The target is a calcineurin-like phosphoesterase domain-containing protein from Devosiaceae, possibly a single domain of it. The site is a set of β-strands and neighboring loops that present backbone hydrogen-bonding groups, hydrophobic side chains and several charges.

Target sequence: MITLAHLSDVHLAPLPPVRARDLMNKRITGFLNWKIKREHTMAGDGLTKLVRHMREQNPDFTVVTGDLVNLALDAEINTAYNWLETLGPPEQVCVSPGNHDAYLKGALQKAMDRWDGYVMGETVDDNAFPFVRRVGDVAVVSCNSAVPTAPWIAAGRFEEDQAARLARCLKLLGDGGYFRVVLIHHPPNQEQAHPRLGLYGAKSFRRVIAEHGAELVLHGHTHQSSIYAIPGPRGDVPVVGVAAAGAAQGDTGGHDPARYNLFSIQRLGTSWQCTLREFGFQRLSTDIVLRLSLRIY

Starting design, an 84-residue minibinder: MKLDEDILLFSIIINNVLIEAYIDKDGNLVVKVGDREYKYDLSDPSITKIEIEEEINGITYRIVVERYEKDGNPYFQRIINLDR

A model of the two together, with the target as the first chain:
């Protein structure tokens, strides 16, 4: 049995000291938004408690579906690296980047350079994405949907060249008998499509899954606990979104509390069993509880 | 039991259907599945396990909410089962 932890949209706070030159671009808008909204909802030690509880479950592997930083400042990228080290060594943790990790042109490459082994794995060519990490019978396939966008736009992009590489990965891993977990920050299903917040190229992603299959698709971005499905060659493939790990403790004004998901994956003869457990806060309390448990397979 | 506000237990969207459970201000357990609502009076101590079957997009889900106590406080654990 392999256990996989999933958390997303960490948005590490507080921001490091911000120099005026760092505000001479799109960052001024993001800083003001963070100061007004995110600082109040993401402050405190809730994330520390959540990660401690997650580590106590002894997951075999941990995946972060992006948005570790807010403005992609150099200091934030470094703080995010230190935070990733608290989840475990690079052999046990990987990242699929989010739109805030690629906030400005060049920011994603800086993050990848600093985060090093956390954003690396096996590839089918010299392109960085998708990359593969293998843990027993489970293969994690990390895609990149993060691109810089205009202000007020948080849409992602999944181009045909990455779709072709993903298809090759999924075919090879499927022939190898792996349980294939595909990571992508933006939701790839039709129901969550949105011109400013969704995924351009989601149709190509869904085509690859329909042709070559996968067993699980994990995403962030929506900050909502959700399960949808997309077509696969042997039936529907679950698409699971996790609520933000960087949210406040407990339920505050209708906002979902901070959560992570734990998947238990086991081969049963020629099939799989996969159970999702959602852990998080309940009320404005210090307790992390099992909020729900769901058998996906 | 009287509360100042509703207490959310869980909230998840499955195939565009919101499934939500909370304790209302009067101390009732409320489970909503889309437009459908189920309400249980928690002052009845015999209510220890709630089981609801709902079909969402051709798939049957069994929503189980169990009552338990931790440190003298009542809690509910939620189990949503996928059945084909």
């Amino acid at each position: 049995m392999i256990t996989l932890a999933h958390l997303s949209d960490v948005h590490l706070a507080p921001l490091p000291p911000v120099r005026a030159r760092d505000l001479m671009n799109k960052r001024i808008t993001g800083f003001l938004n963070w100061k007004i909204k995110r600082e109040h909802t993401m402050a405190g030690d809730g994330l520390t408690k959540l990660v401690r509880h997650m580590r106590e479950q002894n997951p075999d592997f941990t995946v972060v579906t992006g948005d570790l930083v807010n403005l992609a400042l150099d200091a934030e990228i470094n703080t995010a690296y230190n935070w990733l080290e608290t989840l475990g060594p690079p052999e046990q943790v990987c990242v699929s980047p989010g739109n805030h990790d690629a906030y400005l042109k060049g920011a994603l490459q800086k993050a990848m350079d600093r985060w090093d082994g956390y954003v690396m794995g096996e590839t089918v060519d010299d392109n960085a994405f998708p990359f593969v990490r293998r843990v027993g019978d489970v293969a994690v396939v990390s895609c990149n949907s993060a691109v810089p966008t205009a202000p007020w736009i948080a849409a992602g992009r999944f181009e045909e060249d990455q779709a072709a590489r993903l298809a090759r990965c999924l075919k090879l891993l499927g022939d190898g008998g792996y349980f294939r977990v595909v990571l992508i920050h933006h939701p790839p299903n039709q129901e969550q499509a949105h011109p400013r917040l969704g995924l351009y190229g989601a149709k190509s992603f869904r085509r690859v899954i329909a042709e070559h299959g996968a067993e699980l698709v994990l995403h962030g971005h929506t900050h909502q606990s959700s399960i949808y499905a997309i077509p696969g060659p042997r039936g529907d493939v679950p698409v699971v979104g996790v609520a933000a790990a960087g949210a406040a403790q407990g339920d505050t004004g209708g906002h979902d509390p901070a959560r992570y998901n734990l998947f238990s994956i086991q081969r049963l003869g020629t099939s799989w069993q996969c159970t999702l457990r959602e852990f998080g806060f309940q009320r404005l309390s210090t307790d992390i509880v099992l909020r729900l448990s769901l058998r996906i397979y | 039991m009287k509360l100042d506000e509703d207490i959310l237990l869980f909230s998840i969207i499955i195939n565009n259907v919101l499934i939500e459970a909370y304790i209302d201000k009067d101390g009732n357990l409320v489970v909503k599945v889309g437009d459908r609502e189920y309400k249980y009076d928690l002052s009845d101590p015999s209510i220890t396990k709630i089981e609801i079957e709902e079909e969402i997009n051709g798939i049957t889900y069994r929503i189980v909410v169990e009552r338990y106590e931790k440190d003298g406080n009542p809690y509910f654990q939620r189990i949503i089962n996928l059945d084909r």

Every structure and binding effect described here is predicted by computation, not measured.

When Ile12→Gln + Ile13→Val is introduced into the starting design, predicted binding declines. Ile12, in the binder's first strand, lies against target Ser225, Ile227 and Leu292; glutamine hydrogen-bonds to Ser225 but gives up both hydrophobic partners. Val13 keeps the backbone pairing with Ile227 and loses that with Ser225, and the binder shifts. The new polar contacts probably do not repay the lost packing and pairing.

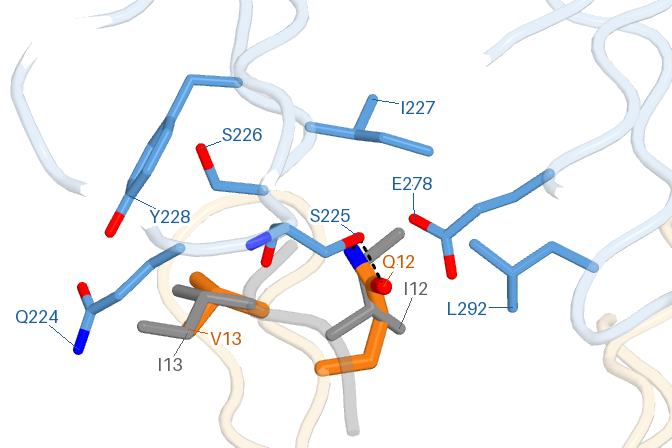
Ile12→Gln + Ile13→Val near target Ser225, Ile227 and Leu292, with old side chains gray, new ones orange and target residues blue. Here and below, any dashes link polar atoms that lie close in one sampled model; a bond that most other predictions lack is treated as absent in the text.

Leu8→Tyr + Ile79→Thr is predicted to be unfavorable for binding. Loop residue Leu8 only grazes the target, whereas tyrosine rests on target His255. Position 79, in the binder's seventh strand, stays in marginal contact with target Ser293. These contacts do not explain the decline.

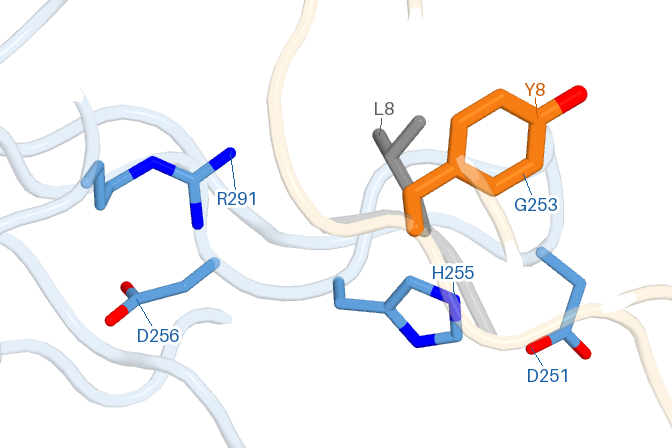
Leu8→Tyr beside target His255, Asp256 and Arg291.

Ile7→Val + Arg78→Asn + Ile79→Thr may, by prediction, make the binder more potent than the starting design. Arg78 leans on target Arg291, while asparagine hydrogen-bonds to that residue's backbone and retains the pairing with Ser293. Val7 eases away from target Arg283, and Thr79 makes little contact. A short amide plausibly suits the exposed strand backbone, although its effect is not isolated. All three edits are carried forward.

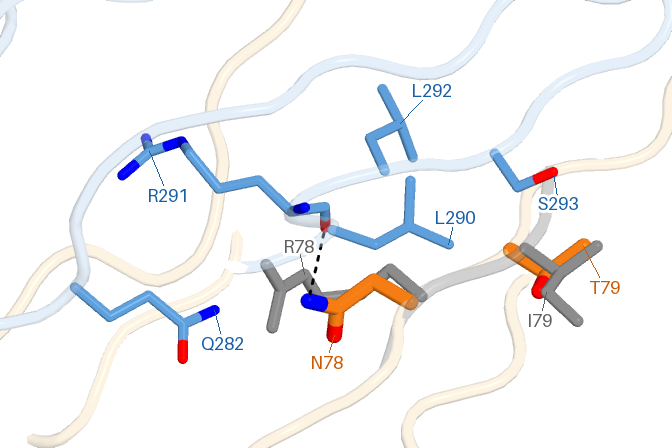
Arg78→Asn + Ile79→Thr along target Arg291, Leu292 and Ser293.

Introducing Asn78→Gln + Thr79→Ile lowers computed affinity relative to the best design so far. Gln78 loses the hydrogen bonds to target Arg291 and Ser293, and the restored Ile79 remains peripheral. Glutamine's extra methylene may put the amide out of register with the target backbone.

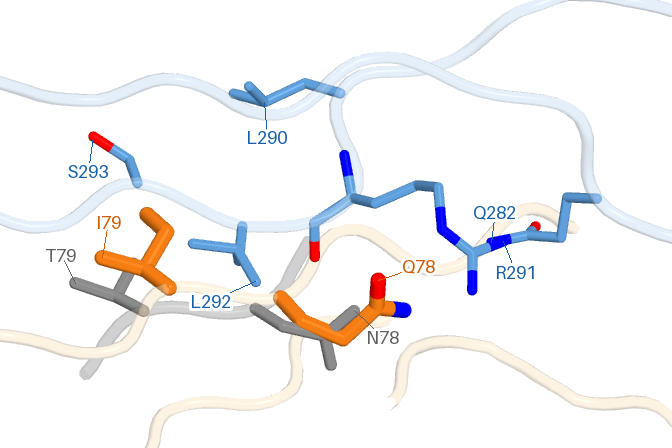
Asn78→Gln + Thr79→Ile along target Arg291, Leu292 and Ser293.

When Ser11→Thr + Asn15→Asp enters the best design so far, predicted binding falls sharply. Position 11 touches the target only lightly in either form. Asp15 keeps the backbone pairing with target Ile227 and adds a hydrogen bond to the Ala229 backbone, while binder Tyr75 loses its bond to target Asp287. Desolvating a carboxylate could be costly, but the contacts do not account for so large a drop.

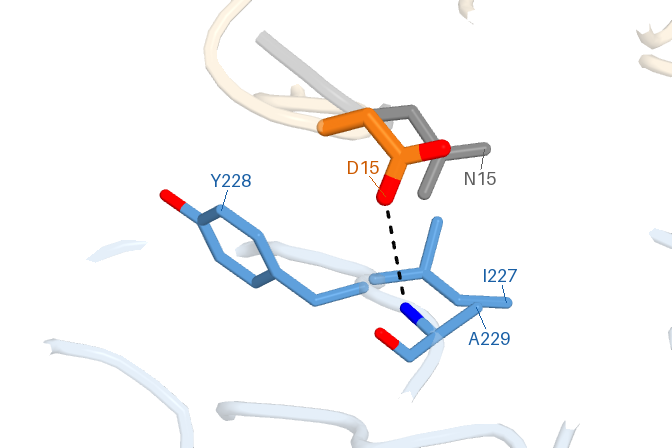
Asn15→Asp beside target Ile227, Tyr228 and Ala229.

Leu3→Tyr + Leu9→Ser + Glu20→Thr is computed to be strongly unfavorable. Position 9, in the first strand, trades packing against target Gln282 for a backbone hydrogen bond to Arg291. Tyr3 reaches target Arg283, and position 20 stays off the interface. Binder Ile12, Ile13 and Ile14 each lose a contact, suggesting a less well seated strand.

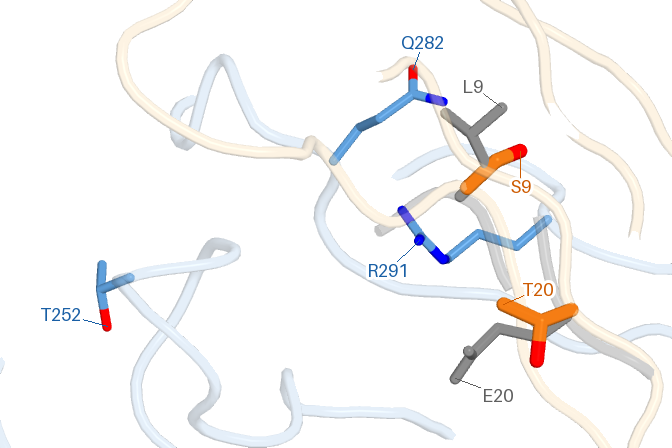
Leu9→Ser + Glu20→Thr, shown with target Thr252, Gln282 and Arg291.

Leu8→Ile + Leu9→Phe is expected to leave the binder less potent than the best design so far. Ile8 loses leucine's contact with target Asp256, while Phe9 stays against Gln282 and adds a backbone bond to Arg291. Binder Ile12 also parts from target Ser226, and the lost packing may outweigh the new bond.

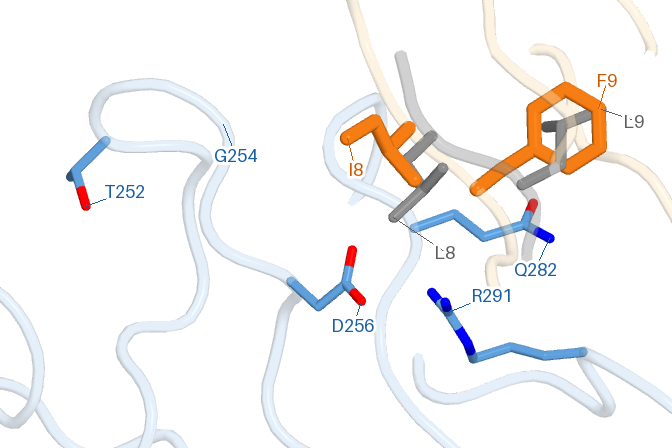
Leu8→Ile + Leu9→Phe near target Asp256, Gln282 and Arg291.

Introducing Phe10→His + Ile12→Gln greatly decreases predicted affinity. Both original side chains lie against target Leu292, and Ile12 also covers Ser225, Ser226 and Ile227. The edited binder cannot be placed reliably, so its contacts are unknown. Two polar replacements probably match this largely hydrophobic patch poorly.

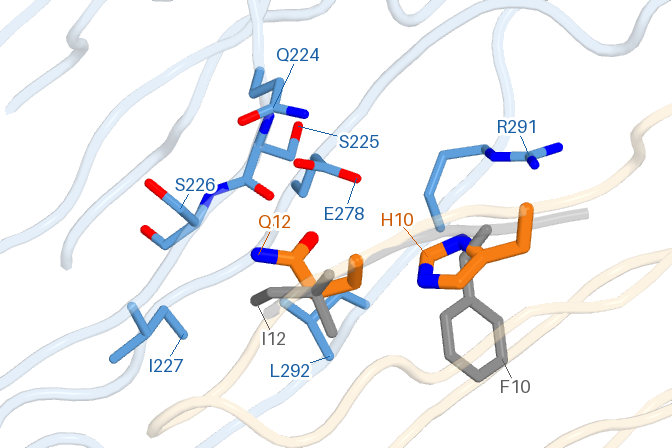
Phe10→His + Ile12→Gln, shown with target Ser225, Ile227 and Leu292.

When Val7→Gln + Asn78→Tyr is made in the best design so far, modelled binding declines steeply. Gln7 gains contact with target Leu284. Tyr78 pairs through its backbone with target Arg291 and Ser293 but lacks asparagine's side-chain hydrogen bond. This fits a preference for a short amide at 78, though Gln7 may contribute.

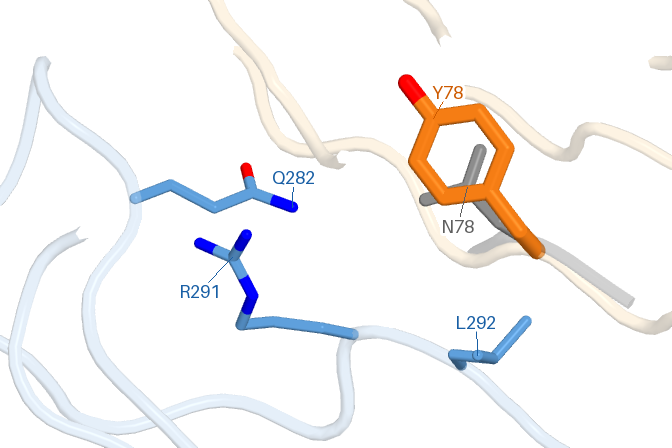
Asn78→Tyr near target Gln282, Arg291 and Leu292.

Val7→Ser + Phe10→Ile + Glu20→Tyr is predicted to be roughly neutral for binding. Ile10 loses phenylalanine's contact with target Leu292, Ser7 meets Leu284, and Tyr20 has no stable target partner. New hydrogen bonds from the binder's Leu8 backbone to target Arg291 and from Ser11 to target Asp256 may offset the loss. The edits are not retained.

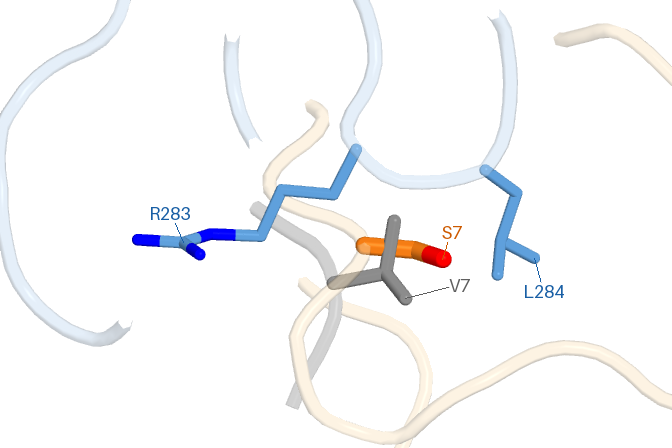
Val7→Ser beside target Arg283 and Leu284.

Leu9→Ala + Asn15→His + Asp26→Glu may render the binder far less potent, according to the prediction. Ala9 replaces packing against target Gln282 with a backbone hydrogen bond. His15 keeps its pairing with Ile227 and adds contact with Tyr228 and Ala229, while position 26 stays off the interface. Binder Ile12 and Ile14 lose contacts, as with Ser9, so a small residue at 9 may loosen the strand.

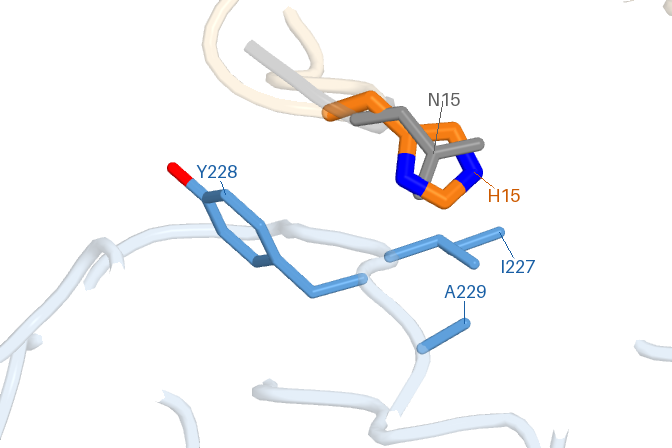
Asn15→His beside target Ile227, Tyr228 and Ala229.

Introducing Leu9→His + Ile80→Tyr markedly reduces computed affinity. Before the edits, Leu9 rests on target Gln282, and Ile80 sits against Leu292 and Leu294 while pairing with Ser293. No dependable arrangement emerges afterward. Tyrosine may be too bulky for the leucine pair, or histidine may substitute poorly at 9.

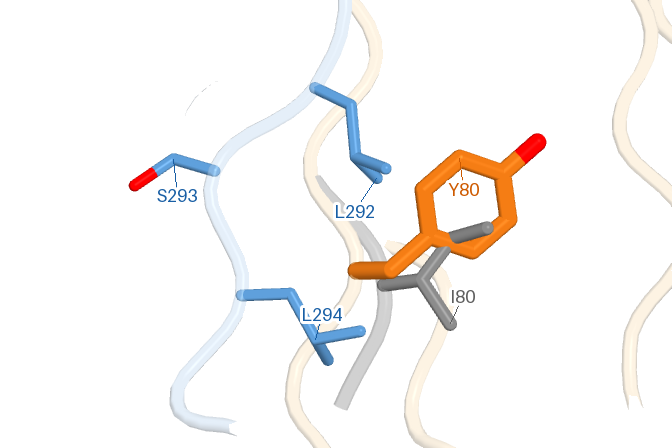
Ile80→Tyr, shown with target Leu292, Ser293 and Leu294.

When Phe10→Tyr + Ile80→Ala is introduced, predicted binding drops far below that of the best design so far. Tyr10 contacts target Arg291 instead of Leu292. Ala80 retains the backbone pairing with Ser293 but reaches neither Leu292 nor Leu294. Strand pairing alone seems unable to replace hydrophobic cover of these leucines.

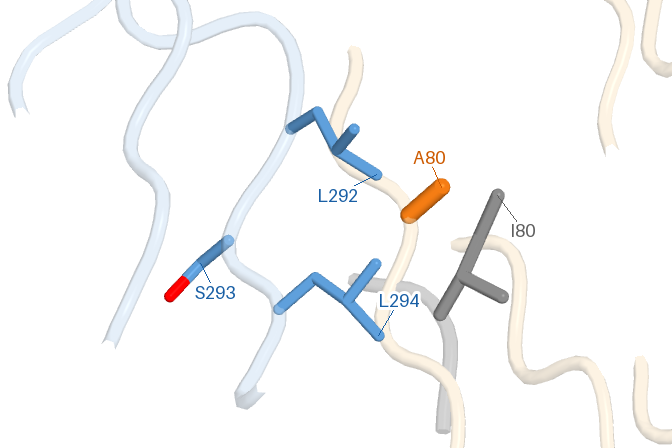
Ile80→Ala opposite target Leu292, Ser293 and Leu294.

Glu5→His + Leu8→Pro is predicted to be favorable for binding. Position 5 makes no lasting target contact in either form. Pro8 exchanges leucine's packing against target Asp256 for a backbone hydrogen bond to Arg291, and binder Val7 gains contact with target Pro257. Proline restricts the backbone and may hold the loop in a suitable shape, though His5 could also matter. Both edits are carried forward.

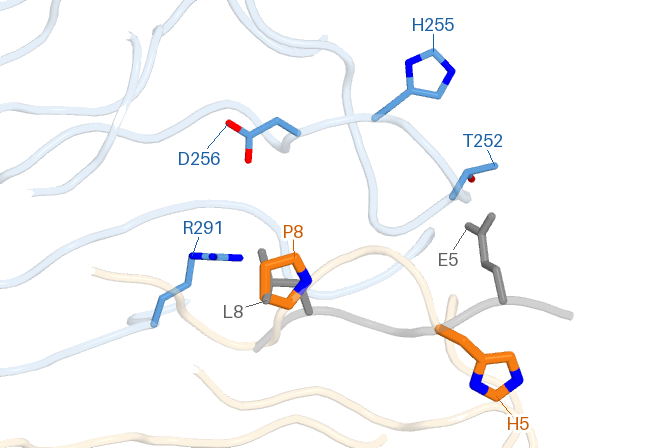
Glu5→His + Leu8→Pro, shown with target His255, Asp256 and Arg291.

Asp4→Glu + Phe10→Tyr is expected to make the binder much less potent than the best design so far. Glu4 loses contact with target Asp251, and Tyr10 again leaves Leu292 for Arg291. The binder shifts, losing the backbone bonds from Pro8 to target Arg291 and from Leu9 to target Gln282. Since Ile10 also leaves Leu292 in a neutral trial, the cost may lie in accommodating the polar hydroxyl.

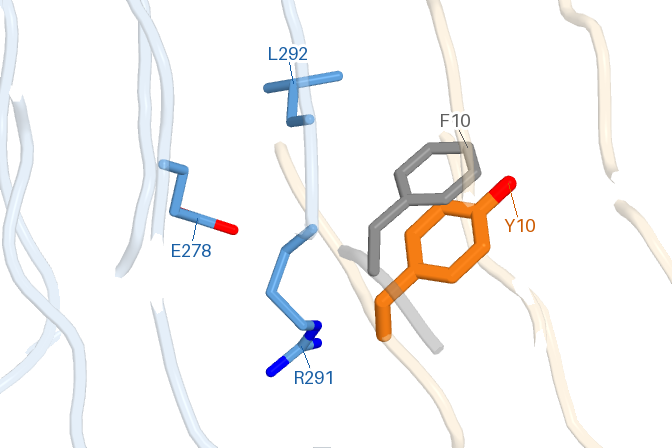
Phe10→Tyr near target Glu278, Arg291 and Leu292.

Introducing Pro8→Lys + Phe76→Asn sharply decreases modelled affinity. Lys8 forms a salt bridge with target Asp256 and a backbone bond to Asp251 but forfeits the bond to Arg291. Position 76 keeps its backbone bond to target Gln282. Binder Val7, Leu9 and Asn16 each lose an interaction, suggesting that loop geometry matters more here than an added charge pair.

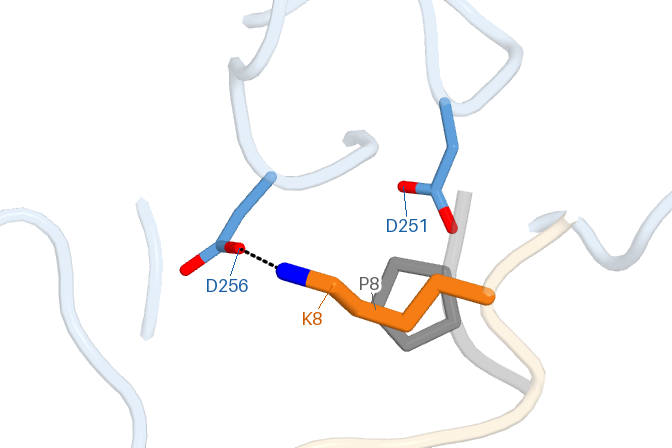
Pro8→Lys beside target Asp251 and Asp256.

When Leu3→Tyr + Phe10→Leu is introduced into the best design so far, predicted binding improves. Tyr3 gives up leucine's contact with target Arg283, while Leu10 preserves the packing against Leu292. Binder Pro8 now meets target Pro257, and Asn78 adds backbone pairing with Arg291. A smaller nonpolar residue that still reaches Leu292 may let the interface settle, although the two edits are not separated. Both are kept.

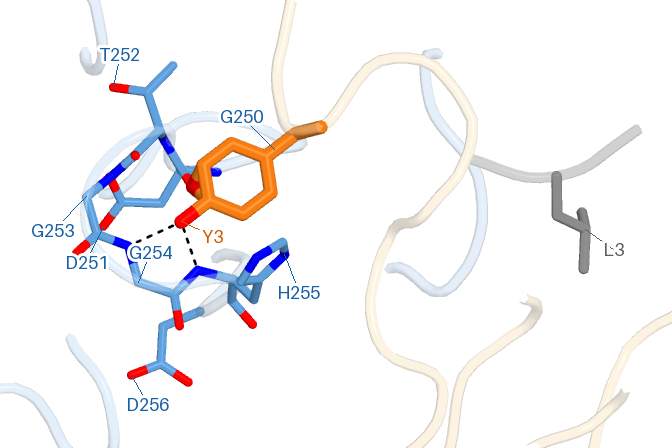
Leu3→Tyr, with the old binder laid onto the new pose and target residues Gly250 to Asp256 drawn.

The best design overall combines Leu3→Tyr + Glu5→His + Ile7→Val + Leu8→Pro + Phe10→Leu + Arg78→Asn + Ile79→Thr. It is predicted to bind far better than the starting design, with a confidently modelled interface.

Final sequence: MKYDHDVPLLSIIINNVLIEAYIDKDGNLVVKVGDREYKYDLSDPSITKIEIEEEINGITYRIVVERYEKDGNPYFQNTINLDR

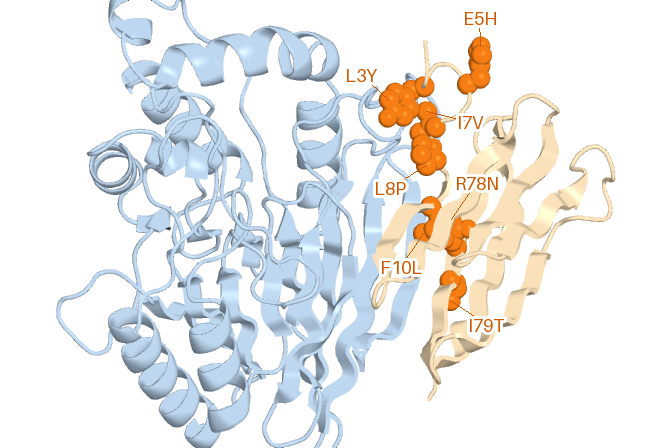
The final complex, with the target pale blue, the binder pale orange and side chains that differ from the start as orange spheres.

The predictions favor a binder that pairs with two stretches of target backbone and covers the adjacent hydrophobic side chains. Binder Ile13 and Asn15 pair along target Ser225 to Ile227, and Asn78 and Ile80 along Arg291 to Ser293. Nonpolar Leu10, Ile12 and Ile80 surround target Leu292, with Ile12 also covering Ile227 and Ile80 covering Leu294. Position 78 appears to suit a short amide that reaches the target backbone, position 9 a leucine against target Gln282, and the preceding loop a compact valine and proline at 7 and 8.

The predictions disfavor designs with polar residues at 10 or 12, longer side chains at 78, alanine or tyrosine at 80, or the tested replacements of Pro8, Leu9 and Asn15. These preferences are inferred from combined edits, but across them an added hydrogen bond or salt bridge seldom makes up for disturbed strand packing.